The target was a regulatory protein from Actinomycetes, possibly a single domain of it.

Target sequence: MALLAGVPDDVRRGFAAQVLGPVLDHDVRSGTGLAETLATFLDESGSWSRTAARLHLHVNTVRYRIGRVEELTGRDLGSFSDRVDLYLALRSR

Starting nanobody, numbered sequentially along the chain: DVQLVESGGGLVQPGGSLRLSCAASESSSSRDWSAWYRQGPGEQRELVAVIIDGTKTRYADSVKGRFTISRDNAKNMVYLLMSNLRPEDTAVYYCNRDLFSPWGQGTQVTVSS

Computed backbone of the complex, before any changes:
């Protein structure tokens, strides 16, 4: 993984906890699927309708959940760098 | 990427215990997080337990104190020890380490007298 070759281990090891921890903590407490919704949204290239269809949810529910993800992570899903950070945290490679 | 195979489910009486196992099909290294989800009849899949960075664990309130998630990096295994099981724990249980990968078939846990 040439892109990750220069990243110190201690920085990489904590990345998922720092970025996704609040989302996973929310999902555990409330029984919601914010993390799964986020992953599907990224996989569908930010399409609200395809995400909603894939999850069998109403589009408004998807919009609400993505808004919650943005609040919990402090990330903007319209930003490419934030999408990349969230994608990497979710892939856990 | 990595195929995950859940096992260890079964029929158990209330108050009983089960240990679920999740084996990766590849010799992949540790992931940053691993999780157990469950899905009851007619319900959406819900996160039950998560382990982050191999050390930080979190549990749904409904299972806190009864379920324990753990991992064995040498064997590339993730476990869910379930104690004091209740009828409402009846569900198909899934493990997951990468939400972009397909879900496995899961393992059925049925708690019934």
């Amino acid at each position: 993984m040439a892109l990750l070759a220069g990243v110190p281990d201690d920085v990489r090891r904590g990345f998922a906890a720092q970025v996704l921890g609040p989302v996973l903590d929310h999902d555990v407490r409330s029984g919601t699927g914010l993390a799964e919704t986020l992953a599907t949204f990224l996989d569908e290239s930010g399409s609200w309708s395809r995400t909603a269809a894939r999850l069998h949810l109403h589009v408004n529910t998807v919009r609400y959940r993505i808004g919650r993800v943005e609040e919990l992570t402090g990330r903007d899903l319209g930003s490419f760098s934030d999408r990349v950070d969230l994608y990497l945290a979710l892939r856990s490679r | 990427d990595v195929q995950l195979v859940e096992s260890g489910g079964g029929l158990v009486q209330p108050g009983g215990s089960l240990r679920l196992s999740c084996a990766a099909s590849e010799s992949s290294s540790s992931r940053d997080w691993s999780a157990w989800y469950r899905q009851g009849p007619g319900e959406q899949r819900e996160l039950v337990a998560v382990i982050i960075d191999g050390t930080k664990t979190r549990y749904a309130d409904s299972v806190k104190g009864r379920f324990t998630i753990s991992r064995d990096n040498a064997k590339n295994m993730v476990y869910l020890l379930m104690s004091n099981l209740r009828p409402e724990d009846t569900a198909v249980y899934y493990c997951n380490r990468d939400l972009f990968s397909p879900w496995g078939q899961g393992t059925q846990v049925t708690v019934s007298s």

All structures and binding outcomes here came from prediction, and none was measured.

In round 1, the p.Asp98Asn variant showed essentially unchanged predicted binding. Asp98, in the binder's CDR3, had formed a salt bridge with target Arg91, whereas the neutral asparagine only grazed Leu90 and Arg91. That charge pair appeared dispensable, and the starting design was kept.

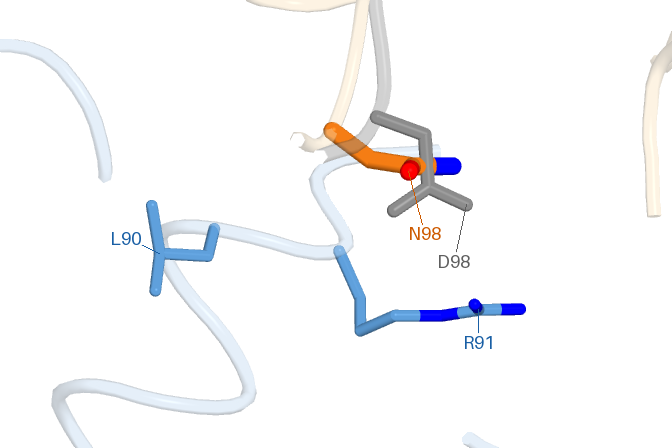
The p.Asp98Asn site by target Leu90 and Arg91, with the old side chain gray, the new one orange and target residues blue. These views use one predicted model apiece and draw its polar contacts as dashes; only those that persist from model to model count as bonds in the text.

In round 2, p.Leu99His was predicted to hinder binding and was dropped. Leu99, in CDR3, had rested against target Ala35, and the histidine variant could not be placed reliably. A polar ring was probably a poor partner for that small nonpolar surface.

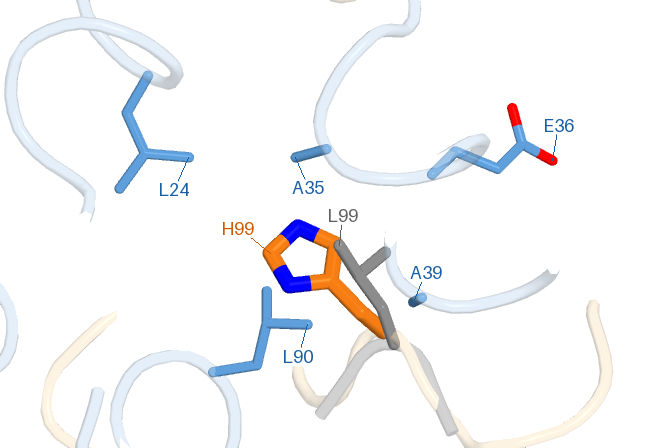
The p.Leu99His site with target Leu24, Ala35, Glu36, Ala39 and Leu90.

With p.Leu99His and p.Phe100Glu in round 3, the binder's modelled hold loosened sharply, and its position was uncertain. Phe100, also in CDR3, had lain against target Ala39, Leu42, Asp43, Tyr87, Leu90 and Arg91. The loss exceeded that with histidine alone, suggesting that this largely hydrophobic patch disfavored a carboxylate.

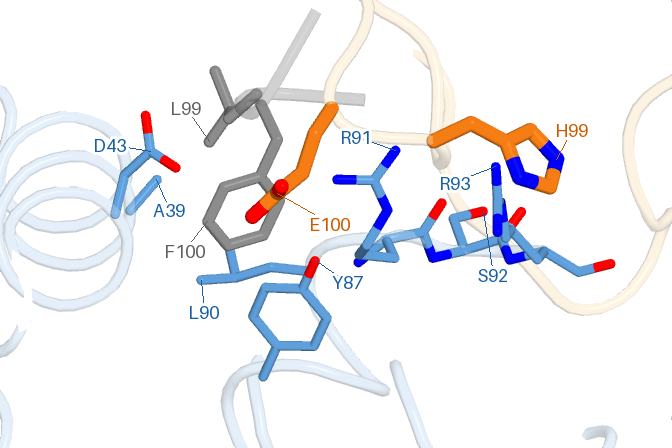
The p.Phe100Glu and p.Leu99His variant laid onto the earlier pose, with target Ala39, Asp43, Tyr87, Leu90 and Arg91.

Given p.Tyr59Trp and p.Leu99Thr, the round 4 variant was expected to fall far short of the best design so far. No dependable binding mode emerged. Threonine offered less nonpolar surface to target Ala35, while tryptophan added bulk where CDR2's Tyr59 had only brushed target Val28. Either could have been responsible.

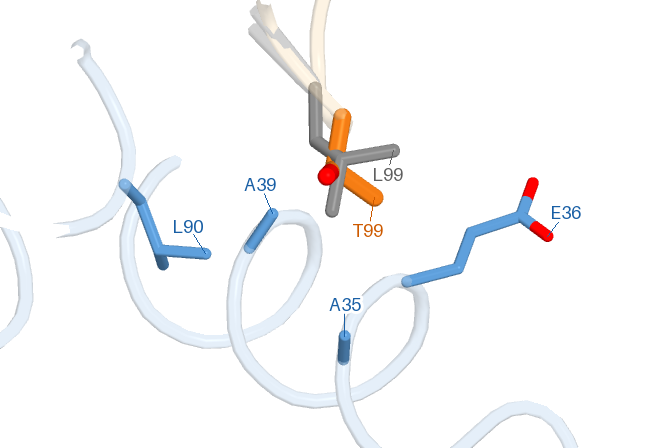
The p.Leu99Thr site laid onto the earlier pose, with target Ala35, Glu36, Ala39 and Leu90.

In round 5, the variant with p.Arg31Lys and p.Ile52Leu showed about the same predicted binding and was not retained. CDR1 lost Arg31's hydrogen bond to the backbone of target Ser92. In CDR2, leucine just reached target Leu24, where isoleucine had met both Ala17 and Leu24. The binder's Asp98 salt bridge also disappeared, so none of these contacts seemed essential.

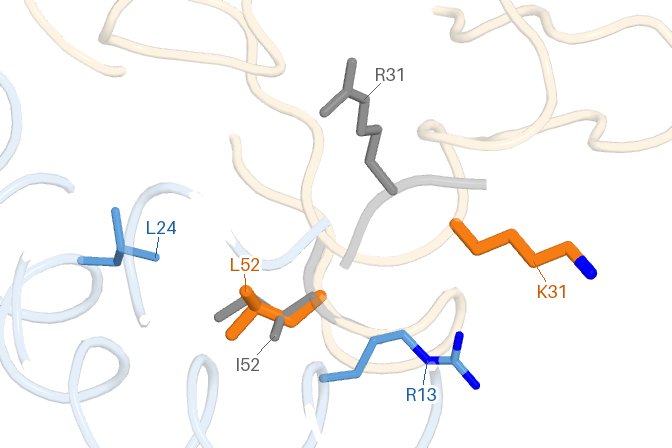
The p.Arg31Lys and p.Ile52Leu sites with target Arg13 and Leu24, the old binder laid onto the new pose.

In round 6, p.Tyr59Glu, p.Arg97Phe and p.Phe100Val together were predicted to hinder binding severely, leaving the complex poorly defined. Binder Tyr59 and Arg97 had made only glancing contact with target Val28 and Ser92, respectively. Shrinking the well-embedded Phe100 was a plausible cause, although the accompanying charge changes could also have mattered.

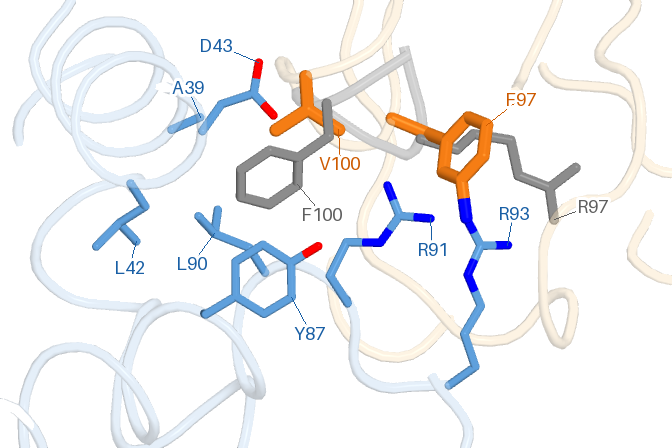
The p.Phe100Val and p.Arg97Phe sites with target Ala39, Tyr87, Leu90, Arg91 and Arg93.

With p.Leu99Ile in round 7, the modelled hold was about unchanged, and the starting design stayed. Isoleucine met target Leu20 and Ala39 instead of Ala35. Binder Trp33 and Val50 picked up target Leu20 and Leu24, while Ile52 left Ala17 and Asp98 lost its salt bridge. Position 99 apparently accepted another aliphatic side chain of the same size.

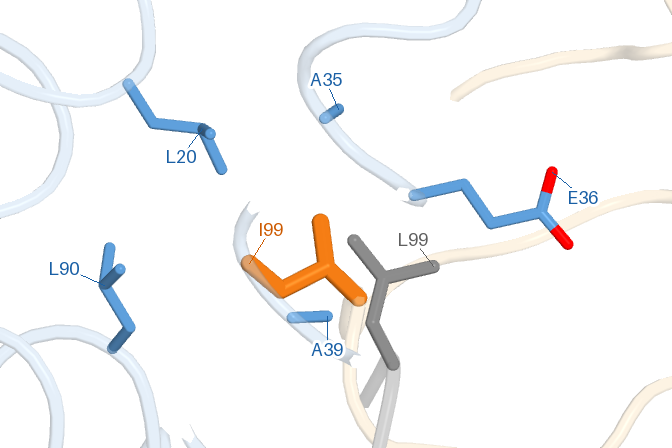
The p.Leu99Ile site with target Leu20, Ala35, Glu36, Ala39 and Leu90.

Given p.Ser29Leu, p.Thr57Pro and p.Tyr59Arg, the round 8 variant was expected to bind better than the best design so far, and all three mutations were carried forward. Their own contacts did not explain this. Positions 29 in CDR1 and 57 in CDR2 had no lasting target contact before or after, and Arg59 skimmed target Val28 as tyrosine had.

Elsewhere, binder Glu46 gained contact with target Gly31, Arg58 with Leu24, and Trp103 hydrogen-bonded to Glu36. Binder Asp32 left target Ala16, and Leu47 left Leu24. The mutations may have shifted how the loops sat, but none could be credited individually.

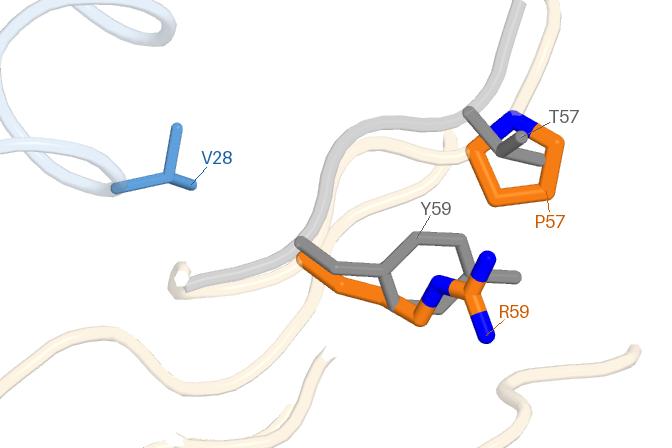
The p.Tyr59Arg and p.Thr57Pro sites with target Val28.

In round 9, the variant with p.Ile52Leu and p.Asp53Ala showed better predicted binding and became the best design so far. These CDR2 positions kept their partners, target Leu24 for position 52 and Arg13 for position 53. Alanine may have suited the aliphatic stem of Arg13, but the contacts gave no clear explanation, and neither mutation was tested alone.

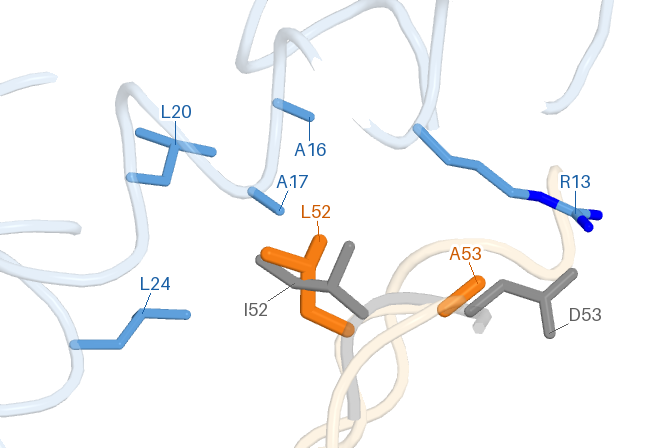
The p.Ile52Leu and p.Asp53Ala sites with target Arg13, Ala16, Ala17, Leu20 and Leu24.

In round 10, p.Ala53Ser with p.Arg58Gln was predicted to hinder binding greatly, and no reliable pose was found. Arg58, in CDR2, had lain along target Leu24 and Val28 while forming a salt bridge with Asp25. The shorter, neutral glutamine could not supply that charge pair, which seemed a likelier cause than the added hydroxyl beside target Arg13.

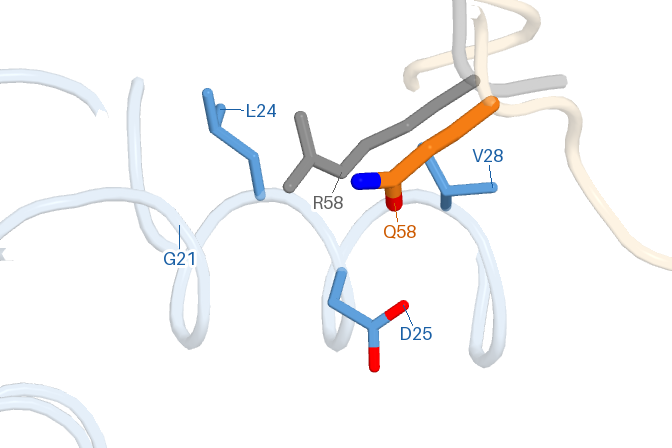
The p.Arg58Gln site with target Gly21, Leu24, Asp25 and Val28.

With p.Arg58Phe and p.Leu99Phe in round 11, the modelled hold loosened markedly, and the binder's placement became doubtful. Phenylalanine at 58 offered nonpolar surface but no charge for target Asp25. At 99, the ring may have been too large for the space leucine had occupied against target Ala35 and Ala39.

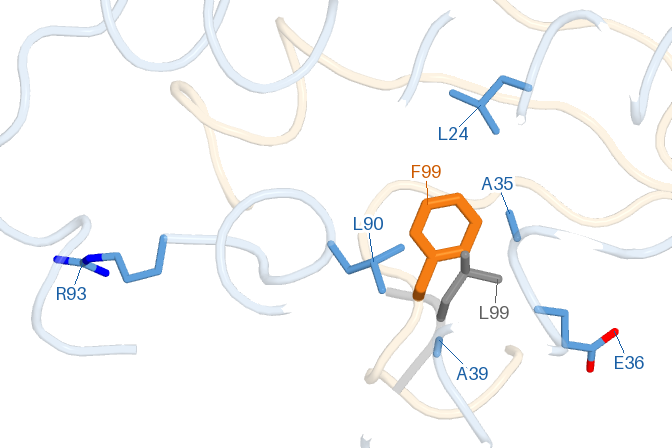
The p.Leu99Phe site with target Leu24, Ala35, Glu36, Ala39 and Leu90.

Given p.Asp98Tyr, p.Leu99Ala and p.Phe100Met, the round 12 variant was expected to bind far less well than the best design so far. Position 98 traded salt bridges with target Arg91 and Arg93 for contact with Leu24 and Ala35 and a hydrogen bond to Asp27. Ala99 met target Glu36 instead of Ala35 and Ala39, and Met100 kept only Ala39 and Arg91.

Binder Asp32 also lost its salt bridges to target Arg12 and Arg13, and Leu52 came off Leu24. CDR3 seemed to have shifted, with its new contacts failing to make up for those surrendered.

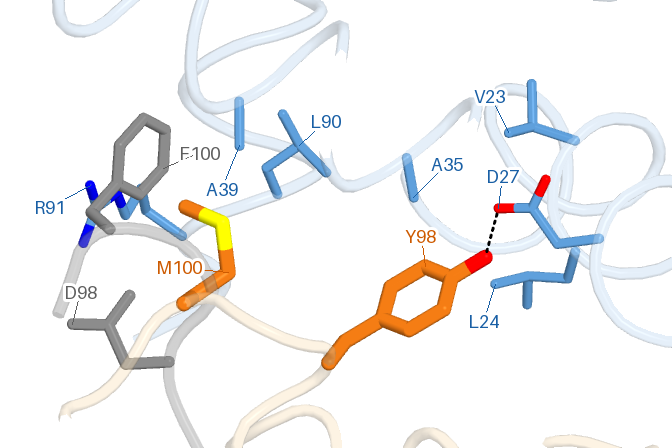
The p.Phe100Met and p.Asp98Tyr sites with target Leu24, Asp27, Ala35, Ala39, Leu90 and Arg91.

In round 13, the variant with p.Ser30Ala and p.Phe100Gly showed poorer predicted binding. CDR1 position 30 lost contact with target Arg93, although binder Asp32 gained Ser92. Lacking a side chain, Gly100 only skirted target Asp43, Arg54 and Arg91. Vacating the hydrophobic patch probably contributed to the loss.

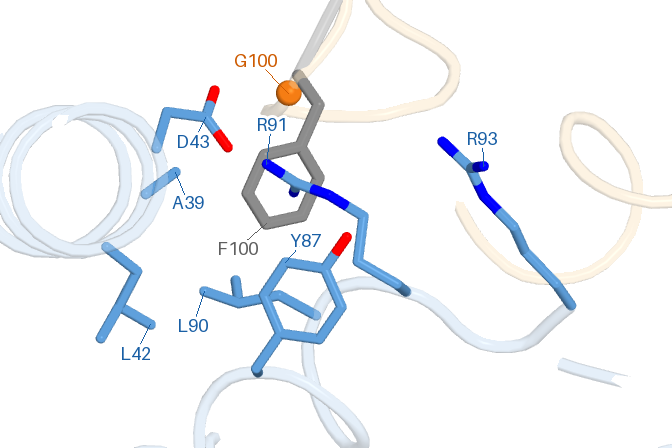
The p.Phe100Gly site with target Ala39, Leu42, Asp43, Tyr87, Leu90 and Arg91.

In round 14, p.Leu52Tyr, p.Arg59Ser and p.Phe100Leu were together predicted to hinder binding heavily. Tyr52 still met target Leu24, Ser59 still brushed Val28, and Leu100 kept the phenylalanine's partners except Asp43. Binder Val50 gained target Val28, but Arg58 left Leu24, Leu99 left Ala39, and Asp61 lost its backbone hydrogen bond with Val28.

The drop exceeded that of the glycine variant, so side-chain size at position 100 was unlikely to be the whole explanation.

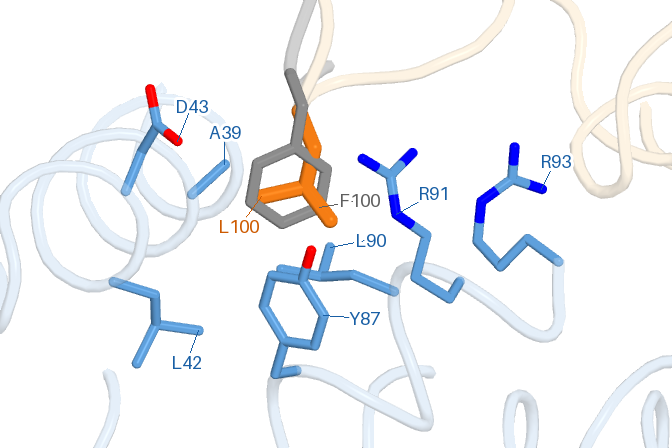
The p.Phe100Leu site with target Ala39, Leu42, Asp43, Tyr87, Leu90 and Arg91.

With p.Asp32Phe, p.Arg58Gln and p.Asp98Asn in round 15, the modelled hold loosened drastically, and no trustworthy complex formed. Each mutation removed a charge that had paired with the target: binder Asp32 in CDR1 with Arg12 and Arg13, Arg58 with Asp25, and Asp98 with Arg91 and Arg93. This round could not separate their effects.

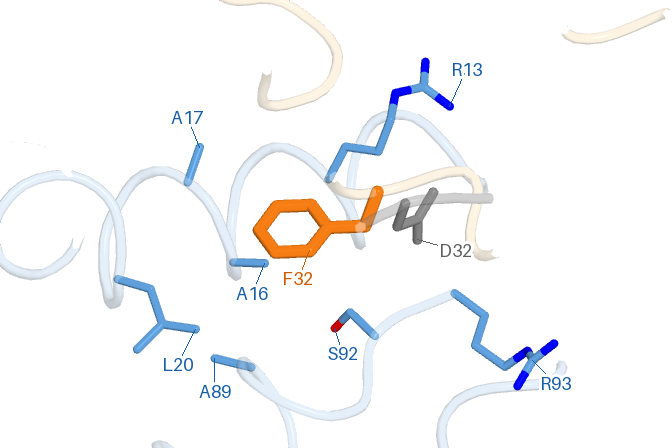
The p.Asp32Phe site with target Arg13, Ala16, Ala17, Ser92 and Arg93.

Given p.Leu52Gly, p.Arg58Thr and p.Phe100Tyr, the round 16 variant was expected to fall well below the best design so far in binding. Its orientation was unresolved. The CDR2 mutations removed side chains that had covered target Leu24, along with the charge facing Asp25. Those losses prevented any separate judgment of tyrosine at 100.

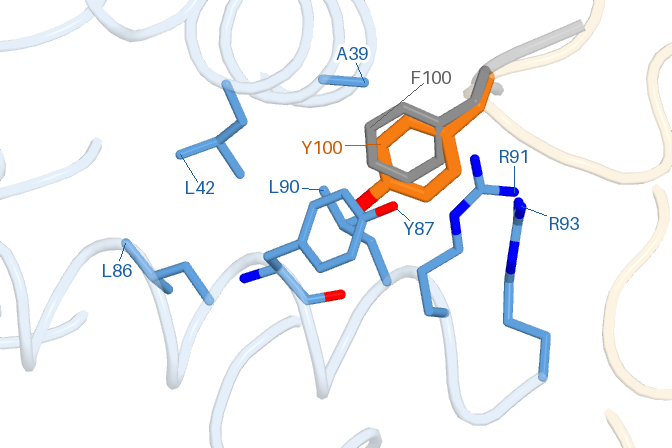
The p.Phe100Tyr site laid onto the earlier pose, with target Ala39, Leu42, Tyr87, Leu90 and Arg91.

In round 17, the p.Asp32Phe variant showed better predicted binding and was kept. The aspartate had paired with target Arg12 and Arg13 and touched Arg93. The ring instead lay against Arg13 and Ala16 on a helix and Ser92 and Arg93 at the target's C-terminus. Binder Val50 gained target Leu24, while Arg58 left Val28.

Aromatic contact with the alanine and arginine side chains apparently outweighed salt bridges that may have been solvent-exposed. This also pointed to p.Arg58Gln, alone or in combination, as the likelier problem in round 15.

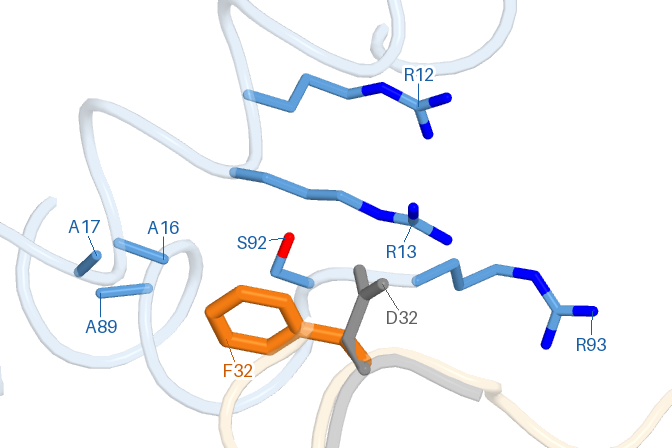
The p.Asp32Phe site with target Arg12, Arg13, Ala16, Ser92 and Arg93.

The best design overall carried p.Ser29Leu, p.Asp32Phe, p.Ile52Leu, p.Asp53Ala, p.Thr57Pro and p.Tyr59Arg. It was predicted to bind far better than the starting nanobody, with a confidently modelled interface.

Final sequence: DVQLVESGGGLVQPGGSLRLSCAASESSLSRFWSAWYRQGPGEQRELVAVILAGTKPRRADSVKGRFTISRDNAKNMVYLLMSNLRPEDTAVYYCNRDLFSPWGQGTQVTVSS

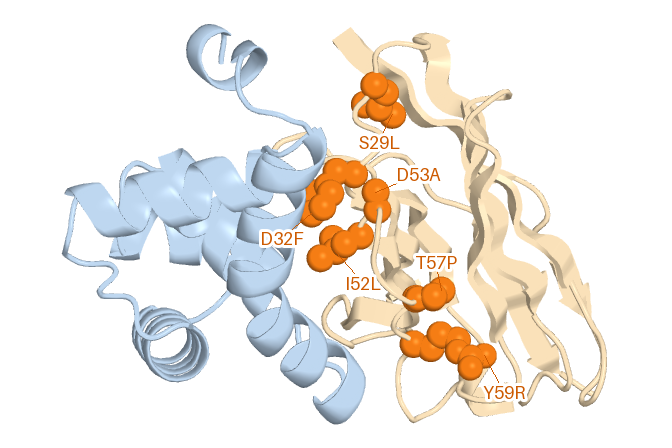
The whole final complex, with the target pale blue, the binder pale orange and side chains that differ from the start as orange spheres.

The predictions favored phenylalanine at binder position 32, between target Arg13, Ala16 and the C-terminus, and leucine or isoleucine at 99, near target Ala39. They also favored keeping Phe100 against target Ala39, Tyr87, Leu90 and Arg91, and Arg58 across target Leu24 and Asp25. Every variant replacing either fared worse, although neither was mutated alone.

Binder Trp33, Val50 and Leu52 gave target Leu24 nonpolar cover, with the small Ala53 beside Arg13. Framework residues completed the modelled interface, notably Arg45 and Trp103 at target Glu36, Gln44 at Arg65, and Leu47 and Asp61 at Val28.

The predictions argued against histidine at binder position 99 and, less directly, against an acidic or smaller residue at 100 or loss of the positive charge at 58. They did not favor preserving every salt bridge to the target's arginines: the charge at 98 was dispensable in the starting design, and the one at 32 was better exchanged for an aromatic ring.